Designing an antibody Fv against ThiS

The target was the bacterial thiamine biosynthesis protein ThiS: MQVNGQDHTHQEGLTLFGLLNQFGIAKERVAVMVNDQIYPAGQLEDVVLQPDDVIEIVKAMQGG

The starting Fv had a heavy chain (HC) and a light chain (LC), each numbered sequentially: VH: EVQLQQSGAELVKPGASVKLSCKASGYTFTSYYMYWVKQRPGQGPEWIGEIDPKTGDTKFNEKFKSKATLTVDKSSSTAYIQLSSLTSEDSAVYYCSSFGLTGLRFDMSNYWGQGTTLTVSS VL: DVVMTQTPKFLLVSAGDRVTITCKASQSVARLVAWYQQKPGQSPKLLIYYAKYRQTGVPDRFTGSGYGTDFTFTISAVQAEDLAVYFCQQDNFFTSTFGGGTKLEIK

Predicted starting complex, target first:
């Protein structure tokens, strides 16, 4: 799978929150796109990731 | 109105340290990552690093990891960069910049301070 | 480290011309590229984020495109007030890198 344009090793059963934990990322501080599915900051859902998933993790702002 | 107000110009001698400030107003300080950027005349900007104002967690460009220290004071909504062991190569304009994506619409918010000129001169 | 190679370094054009600026990343950064305008004596201003999205208040003549390593920024009909230096930036969440800049002058 790819994370922000880089290859990343997939492990069976890896979830989005599991991936964020591997990077030390607080899920409240990011928005994520998994393929064409957008998860806004504060609305992340813990989904199971697939080996061919394309994931984009971006810095998020709480609304102003 | 969102504002990032940076401290005034500094003239310092080689080998010294300096601490520059960036005071945020008009938004929730702990909701945005704070970046620091170095820009020398005639050169492109360089990302120094970032700090998460809520946690104090930092990331650095490897080039600046031993040069720069990033801190925040949440009570005053102020970010700081300390630059150590100054040389003429550190003479530049230093910007703070806050970045964030709103969670509701995937919209980017980006604010910049006015910049602080640092001159390192013998 | 991701290197952003920006070309050209300098453009002299007439009002109404189409301007194209490119950035090439040394490795894939997906769509995580922004474009900034810096007018003389001013701080940078965000124009384009995530390769193609225009920031609020940015005129339609400014567009961006690209994915992976090759990114393009275009001004469809340059105006006198577009005199500035333009920068690309990648931000892959772990590090950030700017391009060297393009100085745009209008005759």
């Amino acid at each position: 799978m790819q994370v922000n344009g880089q290859d990343h090793t997939h492990q069976e059963g890896l979830t989005l929150f599991g991936l964020l934990n591997q990077f030390g990322i607080a899920k409240e501080r990011v928005a994520v796109m998994v393929n064409d599915q957008i998860y806004p900051a504060g609305q992340l859902e813990d989904v199971v990731l697939q080996p061919d998933d394309v994931i984009e993790i971006v810095k998020a702002m709480q609304g102003g | 109105e969102v504002q990032l107000q940076q401290s005034g110009a500094e003239l310092v001698k080689p080998g010294a340290s300096v601490k520059l400030s960036c005071k945020a107003s008009g938004y929730t300080f702990t909701s945005y990552y704070m970046y620091w950027v170095k820009q020398r005349p005639g050169q492109g900007p360089e990302w120094i690093g970032e700090i998460d104002p809520k946690t104090g967690d930092t990331k650095f460009n490897e080039k600046f990891k031993s040069k720069a220290t990033l801190t925040v004071d949440k009570s005053s909504s102020t970010a700081y960069i300390q630059l150590s062991s100054l040389t003429s190569e550190d003479s530049a304009v230093y910007y703070c910049s806050s970045f964030g994506l709103t969670g509701l619409r995937f919209d980017m918010s980006n604010y910049w301070g006015q910049g602080t000129t640092l001159t390192v001169s013998s | 480290d991701v290197v952003m190679t920006q070309t050209p370094k300098f453009l002299l054009v007439s009002a109404g011309d189409r301007v194209t600026i490119t950035c090439k990343a040394s490795q894939s950064v997906a769509r995580l590229v922004a474009w900034y305008q810096q007018k003389p004596g001013q701080s940078p201003k965000l124009l384009i984020y995530y390769a193609k999205y225009r920031q609020t208040g940015v005129p339609d003549r400014f567009t961006g495109s690209g994915y992976g390593t090759d990114f393009t920024f275009t001004i469809s009909a340059v105006q006198a007030e577009d005199l500035a230096v333009y920068f690309c930036q990648q931000d892959n969440f772990f590090t950030s890198t700017f391009g060297g800049g393009t100085k745009l002058e209008i005759k």

All structures and binding effects described here were predicted, not measured.

The first trial put glutamine in place of HC Ser31 and tyrosine in place of both HC Phe106 and LC Arg31. The serine had grazed target Met61 and Gln62, the phenylalanine had rested against target Met33 and Ile38, and the arginine had touched Met33 and formed a salt bridge with target Glu56. The design ranked far worse, so the starting Fv remained the template, the best design so far. No reliable complex was modelled, leaving no contacts to explain the result.

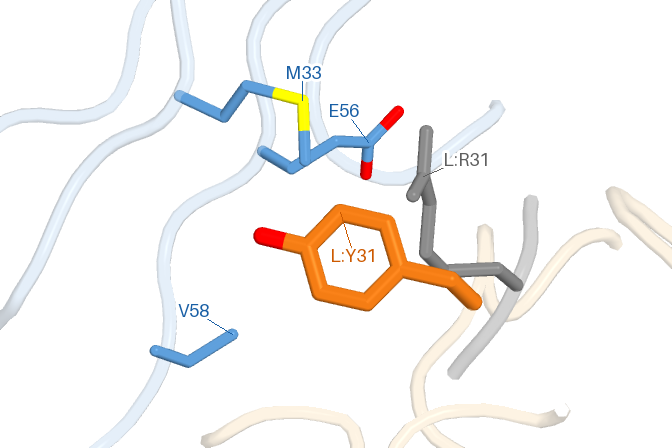
Tyrosine (orange) in place of LC Arg31 (gray), with target Met33, Glu56 and Val58 (blue). Here and below, any dashes link polar atoms that lie close in one sampled model; only those that persist from model to model count as bonds in the text.

The second trial put tyrosine in place of HC Leu101, which had touched target Ala60 and shared a backbone hydrogen bond with target Lys59. Predicted affinity rose, and this design became the template. The backbone bond survived, and the tyrosine lay against target Val58, while LC Tyr50 shifted from Val58 to target Met33 and a hydrogen bond with Glu56. The broad ring probably suited this nonpolar patch, although the rearrangement may also have contributed.

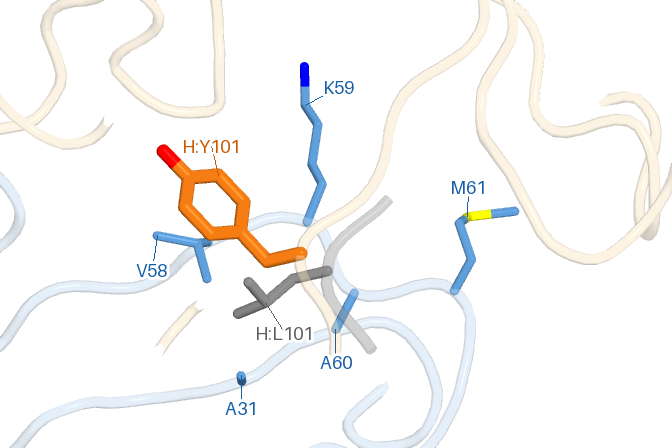
Tyrosine in place of HC Leu101, with target Val58, Lys59 and Ala60.

In the third trial, aspartate stood in place of HC Ser31, which had lightly touched target Met61 and Gln62. The ranking hardly moved, and the template was kept. Aspartate only skimmed these residues and target Arg29 and Ala60, so its charge apparently found no firm partner.

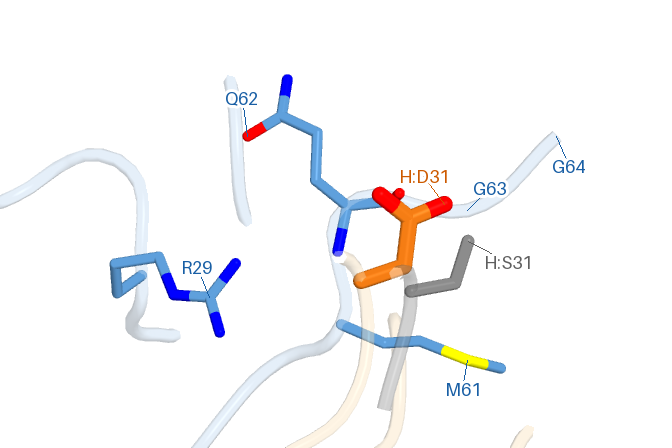
Aspartate in place of HC Ser31, with target Arg29, Met61 and Gln62.

The fourth trial put tryptophan in place of HC Tyr33, which had lain against target Lys59. This design was predicted to bind more tightly and became the template. Tryptophan reached both Lys59 and target Arg29, plausibly because its larger ring could cover more of these long, positively charged side chains. In addition, the HC Ser31 backbone gained a hydrogen bond to Arg29, and HC Lys59 no longer sat near the like charge of target Lys59.

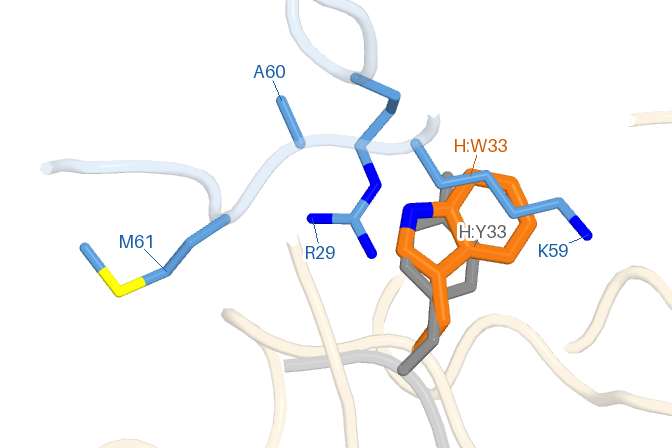
Tryptophan in place of HC Tyr33, with target Arg29 and Lys59.

The fifth trial tested leucine in place of LC Ser28, which had touched target Gly5 and hydrogen-bonded to its backbone and to target Gln6. The predicted effect was negative, and serine stayed. Leucine kept the Gly5 contact and the bond from its own backbone to Gln6, but lost the bond to Gly5, suggesting that the hydroxyl mattered more than bulk beside this loop.

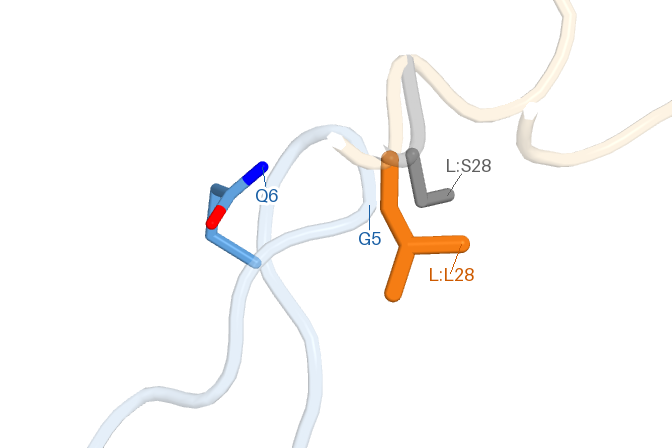
Leucine in place of LC Ser28, with target Gly5 and Gln6.

The sixth trial put tyrosine in place of LC Phe93, which had nestled among target Ile25, Val30, Ile57, Val58 and Lys59. Predicted affinity was essentially unchanged, so the template stood. Tyrosine lost contact with Ile57 and Val58 but kept the rest, including a backbone hydrogen bond to Lys59. Its ring seemed an adequate substitute in this setting.

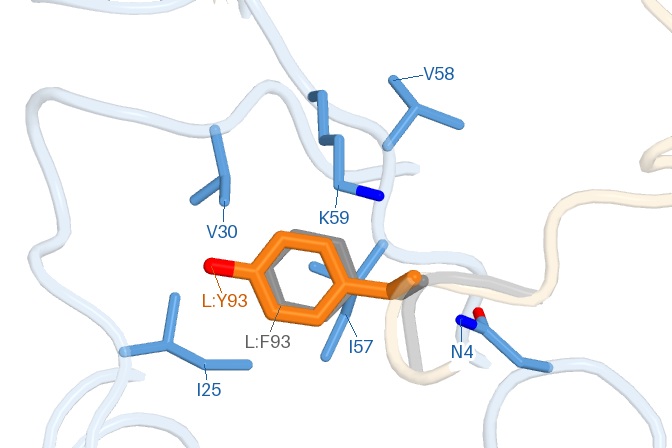
Tyrosine in place of LC Phe93, with target Ile25, Val30, Ile57 and Lys59.

The seventh trial used valine in place of LC Phe94, which had leaned on target Phe23. The design ranked worse and was set aside. Valine made no lasting target contact, and HC Ser31 and LC Phe93 lost backbone hydrogen bonds to the target. It was probably too short to reach the ring of Phe23.

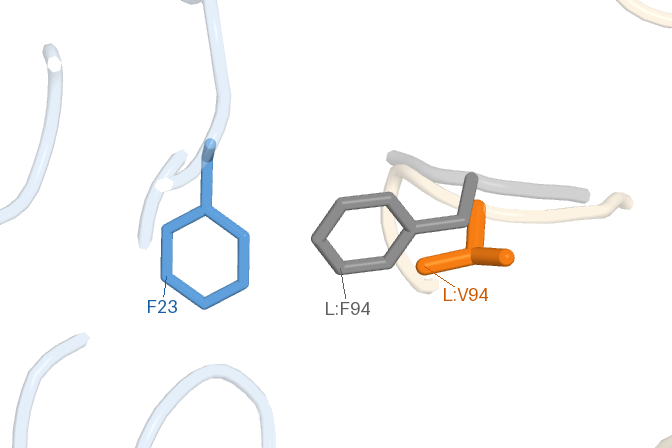
Valine in place of LC Phe94, with target Phe23.

The eighth trial combined glutamate in place of HC Asp52, lysine in place of HC Leu104 and serine in place of LC Ala30. The aspartate had formed a salt bridge with target Arg29, the leucine had touched target Pro40, and the alanine had met target Asn4 and Glu56. Predicted affinity rose, and all three replacements entered the template. Glutamate kept the salt bridge, lysine only brushed target Ile38 and Pro40, and serine added a hydrogen bond to Glu56. That bond was a plausible source of the gain, but no replacement was tested alone.

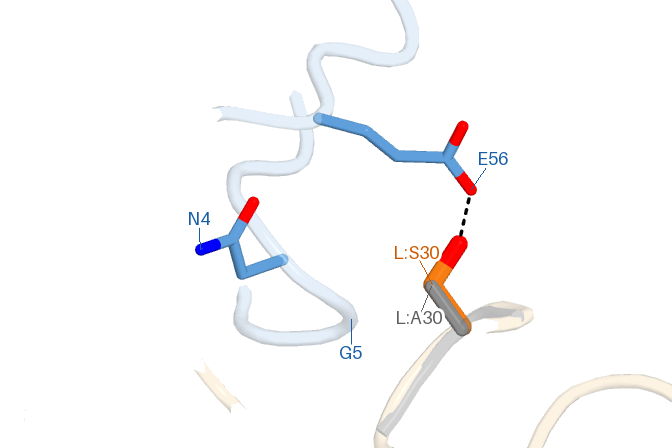
Serine in place of LC Ala30, with target Asn4, Gly5 and Glu56.

The ninth trial put glycine in place of HC Tyr35, alanine in place of HC Gly103 and lysine in place of LC Ser30. The tyrosine and serine had hydrogen-bonded to target Lys59 and Glu56 respectively, while the glycine had grazed target Ile38 and Pro40. The design was predicted to bind far more weakly and was dropped. Its placement on the target was uncertain, so the loss of those bonds was only a possible cause.

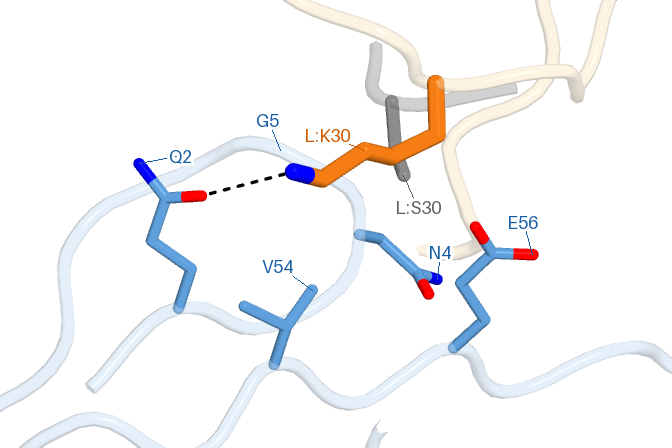
Lysine in place of LC Ser30, with target Asn4, Val54 and Glu56.

The tenth trial introduced asparagine in place of both HC Gly100 and LC Phe93, and lysine in place of HC Arg105. The glycine had skimmed target Lys59 to Met61 and the arginine target Ile38, whereas the phenylalanine had filled the hydrophobic patch around target Ile25. Predicted affinity fell sharply, and the template was retained. HC Asn100 gained a hydrogen bond to the target Met61 backbone and HC Lys105 stayed peripheral, but LC Asn93 made only faint contacts. Losing the ring may have outweighed any gain.

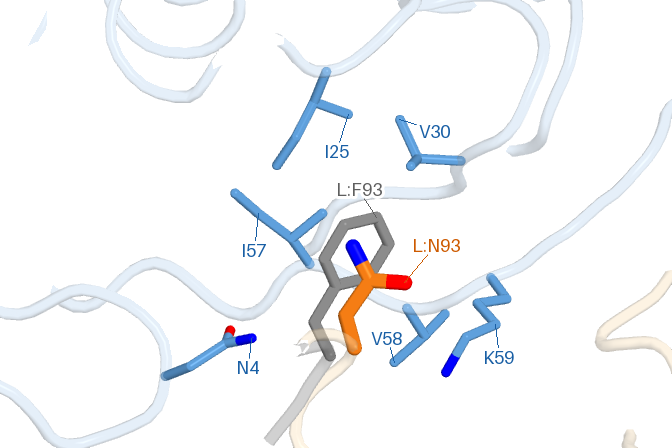
Asparagine in place of LC Phe93, with target Ile25, Val30 and Ile57.

The eleventh trial put arginine in place of HC Gly100, glycine in place of HC Phe106 and isoleucine in place of LC Tyr50. HC Gly100 had made only glancing contacts, the phenylalanine had covered target Val32, Met33, Ile38 and Val58, and the tyrosine had engaged target Met33 and Glu56. This design ranked far worse and was discarded. Arginine merely brushed the target's tail, and neither other new residue held a contact. Stripping aromatic cover from the target's strands was a likely cause, though the effects could not be separated.

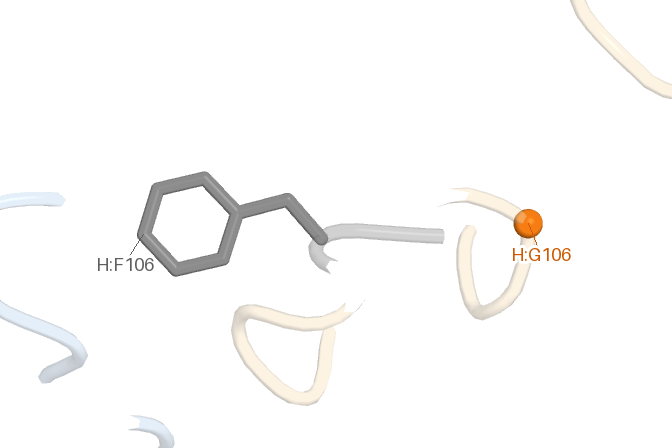
Glycine in place of HC Phe106, with the old binder laid onto the new pose and no target residue near enough to draw.

The twelfth trial brought tyrosine in place of HC Trp33, isoleucine in place of HC Thr102 and asparagine in place of LC Ser30. On the target, the tryptophan had touched Arg29 and Lys59, the threonine Met61, and the serine Asn4 and Glu56. The predicted effect was strongly negative, and none was kept. The new residues lost Arg29, Met61 and Asn4 respectively, although asparagine still hydrogen-bonded to Glu56. Backbone bonds from HC Ser31 and LC Phe93 also disappeared, so several losses probably added up.

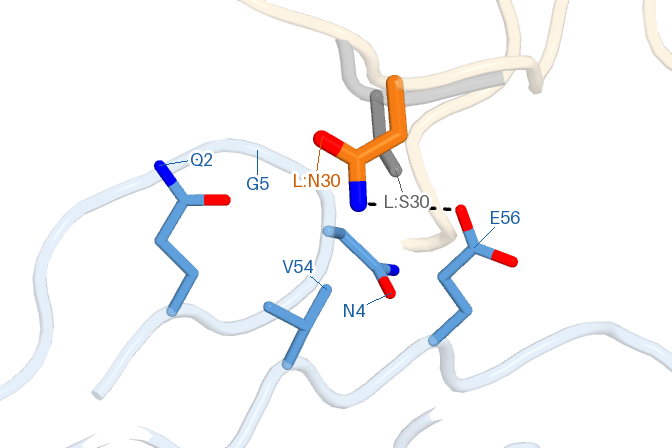
Asparagine in place of LC Ser30, with target Asn4, Gly5 and Glu56.

The thirteenth trial again put tyrosine in place of LC Phe93, which still occupied its hydrophobic patch and hydrogen-bonded through its backbone to target Lys59. Predicted affinity fell, and phenylalanine stayed. Tyrosine kept the nonpolar contacts but lost Lys59, bonding instead to the target Ile57 backbone. The hydroxyl may have forced a shift that this template tolerated less well, since the same replacement had been neutral earlier.

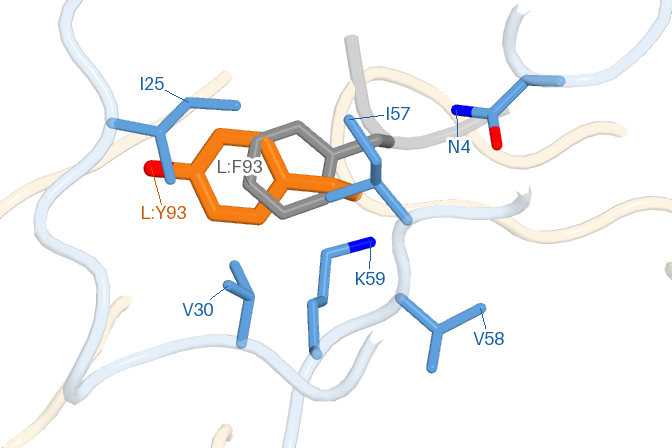
Tyrosine in place of LC Phe93, with target Ile25, Val30, Ile57 and Lys59.

The fourteenth trial put aspartate in place of the same LC Phe93, amid target Ile25, Val30, Ile57 and Val58. The design ranked far worse and was not adopted. Aspartate only grazed target Asn4. A short, charged side chain was presumably unable to fill the patch and costly to bury there.

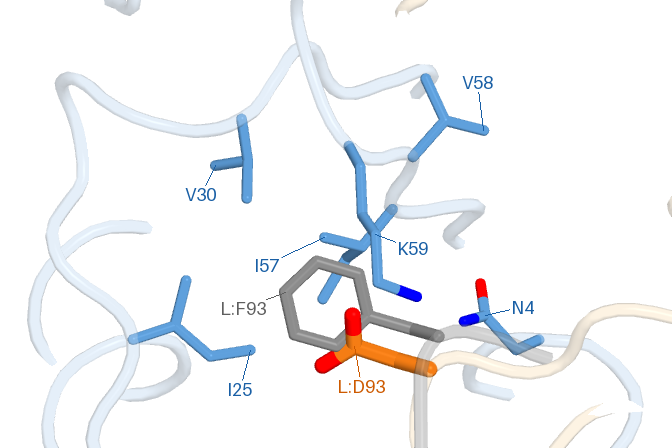
Aspartate in place of LC Phe93, with target Asn4, Ile25, Val30 and Ile57.

The fifteenth trial combined tryptophan in place of HC Tyr35, histidine in place of HC Gly103 and tyrosine in place of LC Arg31. HC Tyr35 had hydrogen-bonded to target Lys59, the glycine had skimmed target Ile38 and Pro40, and the arginine now only brushed target Met33, Asp36 and Glu56. Predicted affinity fell steeply, leaving the template unchanged. Histidine settled against Pro40 and the new tyrosine grazed Glu56, but tryptophan made no stable contact. The lost Lys59 bond was a reasonable, unproven explanation.

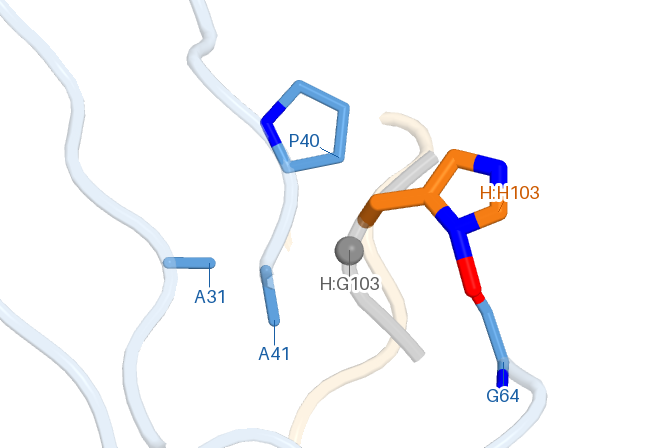
Histidine in place of HC Gly103, with target Ala31, Pro40 and Ala41.

The sixteenth trial put leucine in place of HC Tyr101, which had rested on target Val58 and paired with the backbone of target Lys59 and Met61. The design was predicted to bind more weakly, so tyrosine remained. Leucine kept the backbone bonds but lost Val58, and LC Tyr50 lost its bond to target Glu56, although LC Arg31 formed a salt bridge there. This mirrored the second trial and suggested that the ring also helped position its neighbors.

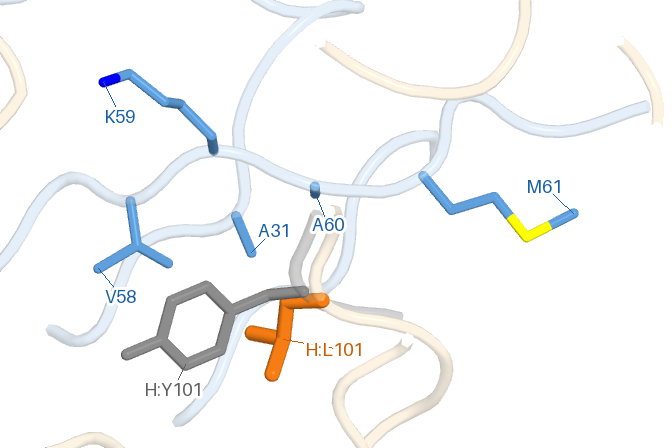
Leucine in place of HC Tyr101, with target Val58, Lys59 and Met61.

The best design came from the eighth trial and ranked far better than the start. It carried HC Trp33, Glu52, Tyr101 and Lys104, and LC Ser30, and its interface was modelled with confidence.

Its sequence was: VH: EVQLQQSGAELVKPGASVKLSCKASGYTFTSYWMYWVKQRPGQGPEWIGEIEPKTGDTKFNEKFKSKATLTVDKSSSTAYIQLSSLTSEDSAVYYCSSFGYTGKRFDMSNYWGQGTTLTVSS VL: DVVMTQTPKFLLVSAGDRVTITCKASQSVSRLVAWYQQKPGQSPKLLIYYAKYRQTGVPDRFTGSGYGTDFTFTISAVQAEDLAVYFCQQDNFFTSTFGGGTKLEIK

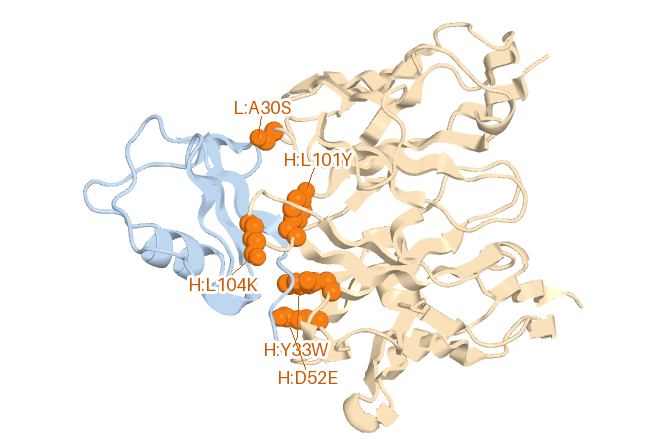
The final complex, with the target pale blue, the binder pale orange and side chains that differ from the start as orange spheres.

Overall, the predictions favored aromatic side chains on the nonpolar surface of ThiS: LC Phe93 among target Ile25, Val30 and Ile57, LC Phe94 on target Phe23, and HC Tyr101 on target Val58. HC Phe106 and LC Tyr50 covered target Met33, though they were changed only in combinations. Tryptophan was favored at HC position 33, spanning target Arg29 and Lys59.

The favored design also gave polar target groups matching partners. Target Lys59 met HC Tyr35, HC Glu50 and LC Asp91, target Arg29 met HC Glu52, and the small hydroxyls of LC Ser28 and Ser30 served target Gly5 and Glu56. The predictions disfavored a short polar or charged residue at LC position 93, smaller aliphatic residues in place of LC Phe94 or HC Tyr101, nonpolar bulk at LC position 28, and combinations that removed HC Tyr35 or Phe106.